# Side-chain substitutions in a nanobody against a DUF5050 protein

The target was a DUF5050 domain-containing protein from Cytophagales, possibly a single domain of it: MKPNYLLRVLLIAAVLFASKATAQSLTYIRSVPVSKPEAISLDRLSNIYVTDAKNILYKFDPTGKAIQTFSPPATGHVANVEAWNMVKTLLFYDDRQQITLLDRFLTPITSARLSDFTNGIIRTATLAADDRIWLLNESDVTLSKVDIRYPDAVLKTELNQILTESAGDIRFMREYQNNLYMLDRNSGIYIFDNMGNYKKRLPLAGVNYIGFKDEELYYVKENQLIFLNLYNQQNRTINLPAGKNYSKALVGEKFYYFFTSSGFDIYSLH

The starting binder was a nanobody: QVQLVESGGGLVQAGGSLRLSCAASGSTISDAEVGWYRQAPGKQRELVAAILGFGNIYYADSVKGRFTLSRDNAKNTVYLQMNSLKPEDTAVYYCNVFDDDDYWGQGTQVTVSS

Computed backbone of the complex, before any changes:
Amino acid sequence: MKPNYLLRVLLIAAVLFASKATAQSLTYIRSVPVSKPEAISLDRLSNIYVTDAKNILYKFDPTGKAIQTFSPPATGHVANVEAWNMVKTLLFYDDRQQITLLDRFLTPITSARLSDFTNGIIRTATLAADDRIWLLNESDVTLSKVDIRYPDAVLKTELNQILTESAGDIRFMREYQNNLYMLDRNSGIYIFDNMGNYKKRLPLAGVNYIGFKDEELYYVKENQLIFLNLYNQQNRTINLPAGKNYSKALVGEKFYYFFTSSGFDIYSLH
Amino acid sequence: QVQLVESGGGLVQAGGSLRLSCAASGSTISDAEVGWYRQAPGKQRELVAAILGFGNIYYADSVKGRFTLSRDNAKNTVYLQMNSLKPEDTAVYYCNVFDDDDYWGQGTQVTVSS
């Protein structure tokens, strides 16, 4: 028997065992109806935040039980929700050019008009870990960080030299572990440090939401949940259940939440 | 297990002051996010003031300039100094500590008479 033949057989078996070692089985728990979920977020207790077709914000516990709602008296399109902070939840209204901060019980704390901080149209906004707000200004093509409570120097980064590709479609940003992640649906994920310095771009198309769990960034593409390790760049993949068109996901401590146009499905992984 | 004991509540006339204390045991609060919430009858619990993970202090708009949040790490205690009290401040006040888990005190009643 040739040594190369035995080595090739062992390598094939090792690949199959490695694949089985990373294989998962998803167990369906329940479905939660939400009409046309759009903005989503997860907090550090695995509560789920979702806006519906009427821009009502719902908060669900990790098992999908509704616990709070926020239904403002005036209509506005909620373009982003950020709930990771645990003290305050950010809502960004792109049509009203407004930030609203809610506490963790969805009680309003404050609101701010973006014209008080900058000129032009803000495309998206998110919370920074230092209690400031990141702003993407589409009018002058800048990334800035502002304090809505105090007059201060604004960190500002010119994006013209960074966003040199085709016309972008940037509707989402999030700060995670001292980096800002800016998602362009056409060209991928632009990564900045917490001072607004550009670091790199991860090429990616057709993705409209990215989430974070531990040391991984995740997104849904082609009915797969894909995880990218932030430190070693290794990928892993979970196949999503067949028969539905899942567009986004949230990954909690115990459960996975997969979103369709009619709500979200809750799964456990084992 | 972290246990939280609130004290310093009571009855006070409008314009008066109270100092709330929250003593923690079972864990150090120096690295935790800590804060005070309140709940009036028939209303949801709401944020009053909090110390965030970077040491920034956040106040609800309704209490800015009247309330002061502080932390004494040596005593493992959080304080809320409440000045210029109004009848609208009447509520049960709850201490919250978040350090990977969510801990709440039993609450202390504050009543502000006109």

Residues are numbered sequentially along each chain, without an antibody numbering scheme. The site lay mostly on target loops, where nonpolar Leu45, Met86, Val87 and Phe105 were mixed with basic Arg44, Lys88 and Arg104 and acidic Asp103 and Asp130. Neighbouring strands contributed Ile109, Thr110 and Asp131. The nanobody met this surface with its framework and all three CDR loops.

All structures and binding outcomes here were predicted, with no affinity measurements behind them. Each round altered the current lead, initially the starting design, and was judged against it.

## 1. Binder position 96

With lysine in place of Asn96 in CDR3, the modelled interface deteriorated sharply. The asparagine had just grazed the target's Arg104, and the variant could not be placed reliably. A longer, positively charged side chain may have crowded or repelled that arginine.

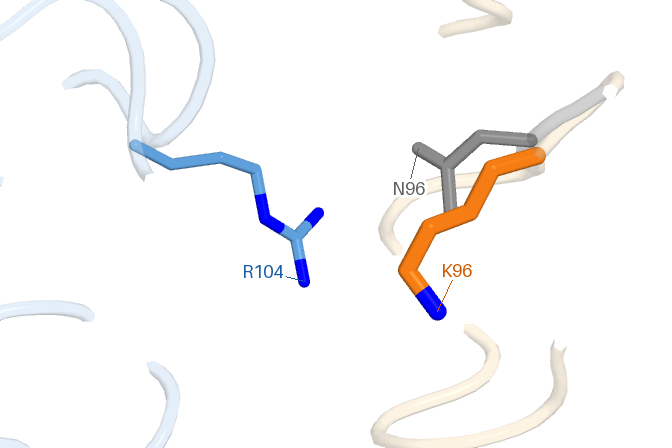
Lysine in place of Asn96 (new side chain orange, old gray) near target Arg104 (blue), overlaid on the earlier pose. These views use one predicted model apiece and draw its polar contacts as dashes; some don't hold up in repeat predictions, and the text doesn't count them.

## 2. Binder position 98

Tyrosine in place of Phe98, also in CDR3, caused a large deterioration in the modelled interface. Phenylalanine had rested against target Arg44, Leu45 and Met86, whereas tyrosine gave no dependable pose. Its only addition is a hydroxyl, which suggests little room for extra bulk or polarity.

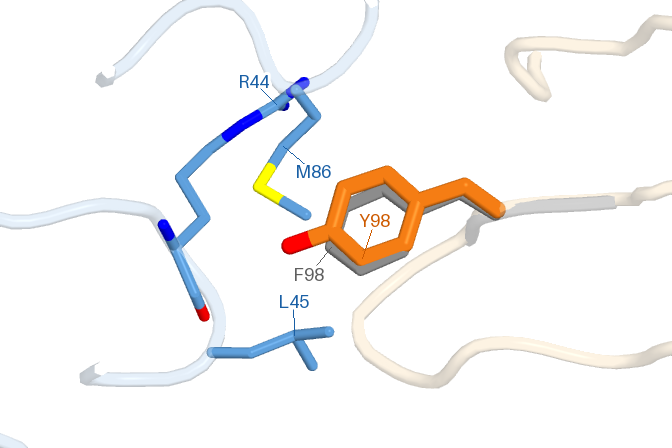
Tyrosine in place of Phe98, overlaid on the earlier pose, with target Arg44, Leu45 and Met86.

## 3. Binder position 58

The modelled interface deteriorated greatly with histidine in place of Tyr58 in CDR2. Tyrosine had lain against the target's Lys88, but the variant's binding position was uncertain. A polar imidazole ring may be a poor partner for that lysine.

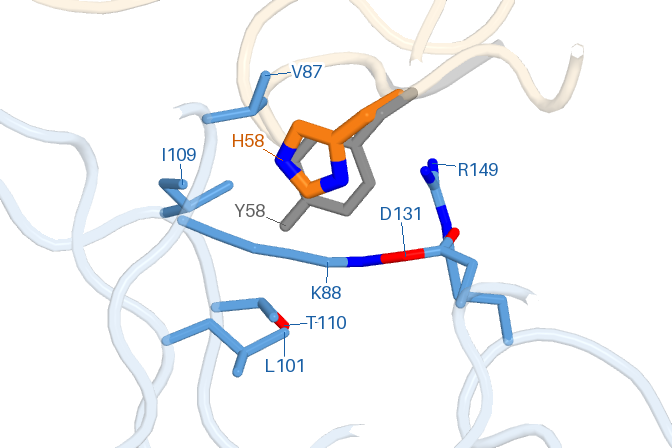
Histidine in place of Tyr58, overlaid on the earlier pose, with target residues including Val87 and Lys88.

## 4. Binder position 56

Histidine in place of Asn56 in CDR2 left the modelled interface about as good as before. Asparagine had hydrogen-bonded to the backbone of target Asp130 and leaned on Asp131, while histidine only brushed Asp131 and Arg149. The hydrogen bond therefore seemed dispensable, though the starting design remained the current lead.

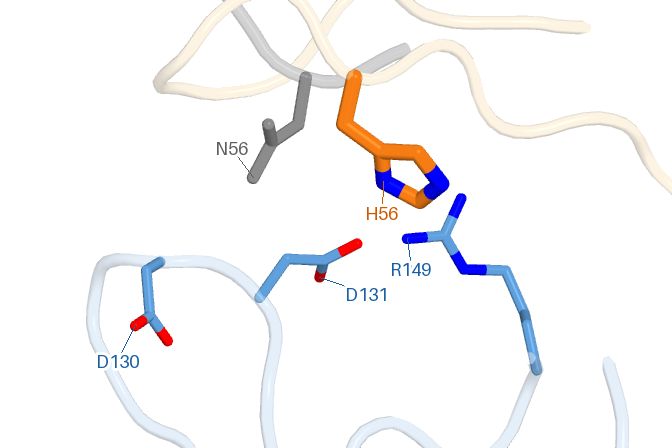
Histidine in place of Asn56, with target Asp130, Asp131 and Arg149.

## 5. Binder position 98

Tryptophan in place of Phe98 made the modelled interface plainly deteriorate, though less than tyrosine had. No trustworthy pose emerged. The larger indole probably fitted poorly where a phenyl ring had met target Arg44, Leu45 and Met86.

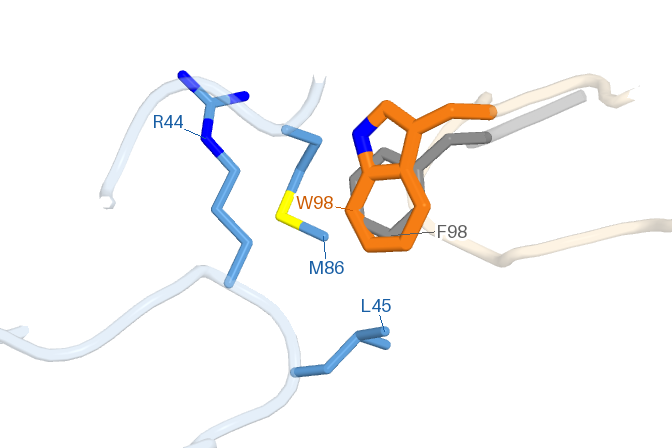
Tryptophan in place of Phe98, with target Arg44, Leu45 and Met86.

## 6. Binder position 58

With alanine in place of Tyr58, the modelled interface improved, and this variant became the current lead. The ring's packing against target Lys88 gave way to light contact with Val87 and Lys88. Less contact does not itself explain a gain. Given the histidine result, a ring here may have hindered the nanobody from settling onto the target.

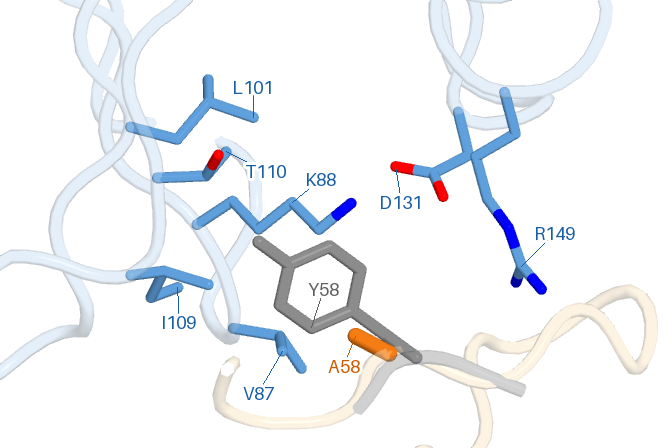
Alanine in place of Tyr58, with target residues including Val87 and Lys88.

## 7. Binder position 96

A steep deterioration of the modelled interface followed from arginine in place of Asn96. Where asparagine had lightly touched target Arg104, the variant offered no reliable arrangement. As with lysine, length and positive charge were plausible liabilities.

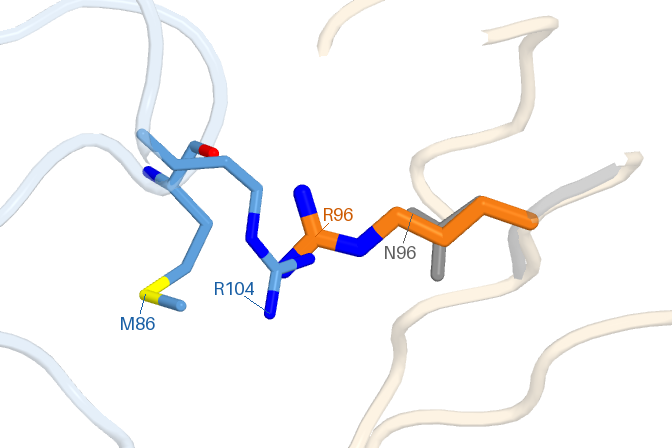
Arginine in place of Asn96, overlaid on the earlier pose, with target Met86 and Arg104.

## 8. Binder position 50

Given glutamine in place of Ala50 in CDR2, the modelled interface deteriorated severely. The alanine methyl had sat against the target's Val87, and the variant's placement was unresolved. A long polar side chain probably suited neither the space nor its nonpolar neighbour.

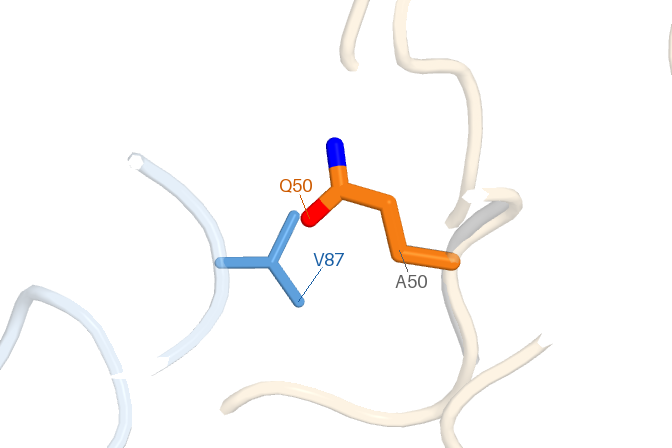
Glutamine in place of Ala50, overlaid on the earlier pose, with target Val87.

## 9. Binder position 102

Serine in place of Asp102 in CDR3 brought a large deterioration of the modelled interface. Aspartate had formed a salt bridge with target Arg104 and touched target Leu45. Short, neutral serine cannot supply that charge pairing, which may be why no convincing pose was found.

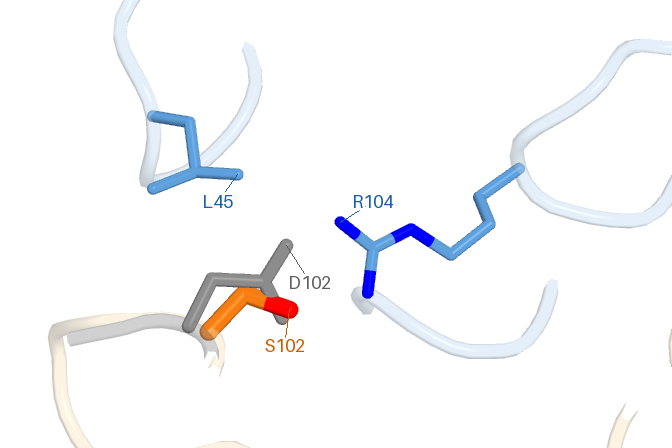
Serine in place of Asp102, overlaid on the earlier pose, with target Leu45 and Arg104.

## 10. Binder position 50

The modelled interface deteriorated heavily with phenylalanine in place of Ala50. Alanine's fit against target Val87 gave way to an uncertain complex. Since polar glutamine and nonpolar phenylalanine both fared badly, size was the likelier constraint.

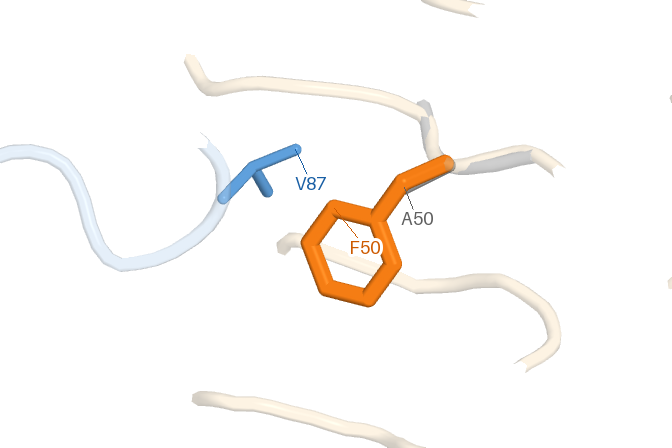
Phenylalanine in place of Ala50, overlaid on the earlier pose, with target Val87.

## 11. Binder position 98

With glutamate in place of Phe98, the modelled interface deteriorated drastically. A carboxylate might in principle pair with target Arg44, but no reliable pose appeared. The ring's nonpolar contact with target Leu45 and Met86 seemingly mattered more.

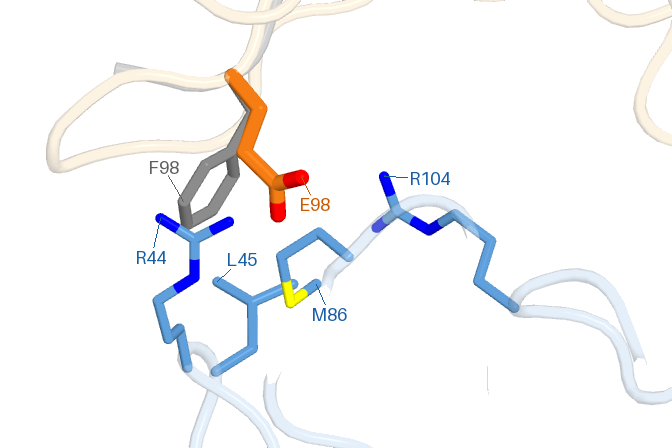
Glutamate in place of Phe98, overlaid on the earlier pose, with target Arg44, Leu45, Met86 and Arg104.

## 12. Binder position 58

Valine in place of Ala58 made little difference to the modelled interface. It pressed against target Lys88, which alanine had only skimmed along with Val87. The position apparently accepted small aliphatic groups without rewarding closer contact, and the current lead kept alanine.

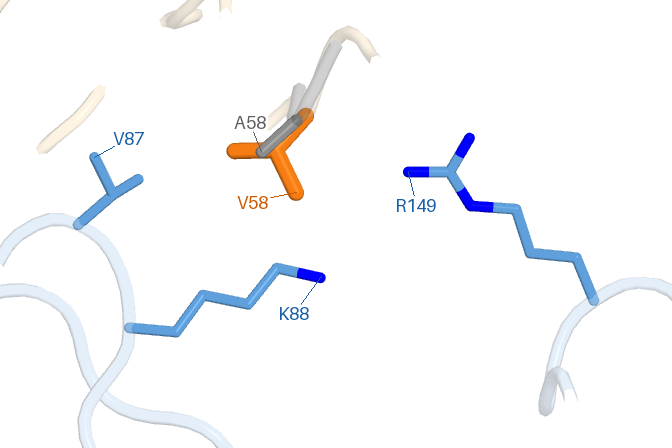
Valine in place of Ala58, with target Val87, Lys88 and Arg149.

## 13. Binder position 54

The modelled interface improved with leucine in place of Phe54 in CDR2, and the substitution joined Ala58 in the current lead. Both side chains lay against target Ala129 and Asp130, so the contacts did not explain the gain. The smaller, branched leucine may simply have fitted this loop more easily.

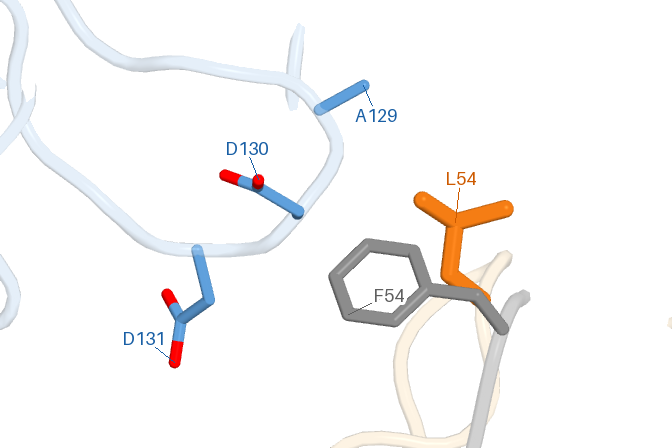
Leucine in place of Phe54, with target Ala129, Asp130 and Asp131.

## 14. Binder position 98

Serine in place of Phe98 led the modelled interface to deteriorate sharply, and the pose became doubtful. Serine is probably too small and polar to cover target Arg44, Leu45 and Met86. Taken together, the substitutions here suggested a need for both phenylalanine's shape and its nonpolar character.

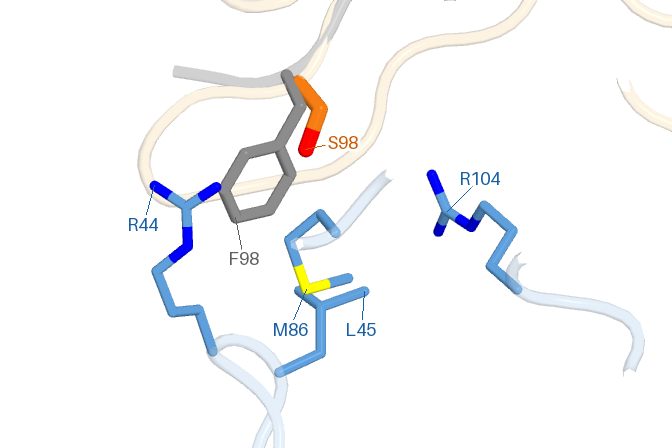
Serine in place of Phe98, overlaid on the earlier pose, with target Arg44, Leu45, Met86 and Arg104.

## 15. Binder position 52

With methionine in place of Leu52 in CDR2, the modelled interface deteriorated a great deal. Leucine had nestled against target Val87 and Asp131, while methionine yielded no settled placement. Both are hydrophobic, so leucine's branched, less flexible shape may have been what counted.

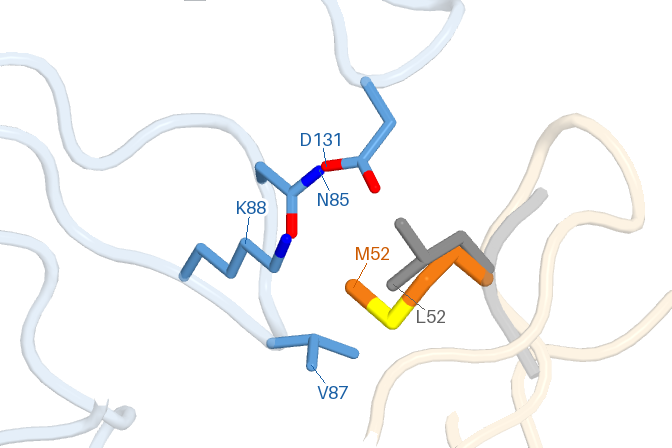
Methionine in place of Leu52, overlaid on the earlier pose, with target Asn85, Val87, Lys88 and Asp131.

## 16. Binder position 96

Glycine in place of Asn96 produced a severe deterioration of the modelled interface. In the current lead, asparagine now hydrogen-bonded to target Arg104, and without it no dependable pose was obtained. Glycine loses the amide and loosens the backbone. Alongside lysine and arginine, this suggested that the position needed a compact polar group as well as freedom from positive charge.

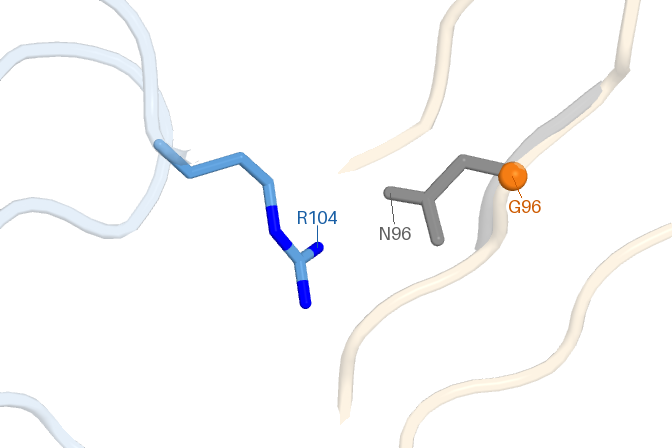
Glycine in place of Asn96, overlaid on the earlier pose, with target Arg104.

## The final design

The best design carried alanine in place of Tyr58 and leucine in place of Phe54: QVQLVESGGGLVQAGGSLRLSCAASGSTISDAEVGWYRQAPGKQRELVAAILGLGNIAYADSVKGRFTLSRDNAKNTVYLQMNSLKPEDTAVYYCNVFDDDDYWGQGTQVTVSS

Its modelled interface was greatly improved over the start and was predicted with confidence. New hydrogen bonds linked binder Gln44 to the backbone of target Phe105, binder Asp61 to target Thr110, and binder Asn96 to target Arg104.

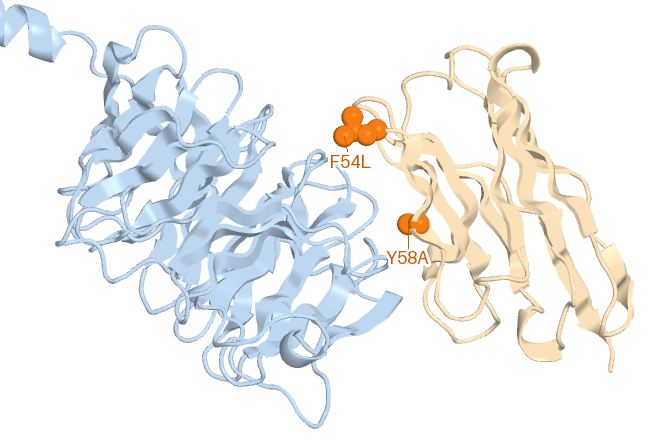
The final complex, with the target pale blue, the binder pale orange and the substituted side chains as orange spheres.

## What the predictions favor

The predictions favor phenylalanine at binder position 98, against target Arg44, Leu45 and Met86; larger, smaller and charged replacements all did worse. Target Arg104 is best met by acidic Asp102 and the neutral amide of Asn96. Serine at 102, and basic residues or glycine at 96, are disfavored.

Around target Val87, the models prefer tiny Ala50 and branched Leu52, and disfavor bulk at 50 or methionine at 52. Elsewhere in CDR2 they favor aliphatic side chains over the rings tried, with leucine at 54 and alanine or valine at 58. Position 56 tolerates asparagine or histidine.

Other contacts persisted but were never varied. Binder Glu33 formed a salt bridge with target Arg44, binder Tyr37, Arg45 and Trp104 packed around target Phe105, and binder Leu47 made a backbone hydrogen bond with target Asp103. The predicted interface is compatible with keeping these, and favors close-fitting side chains over added bulk.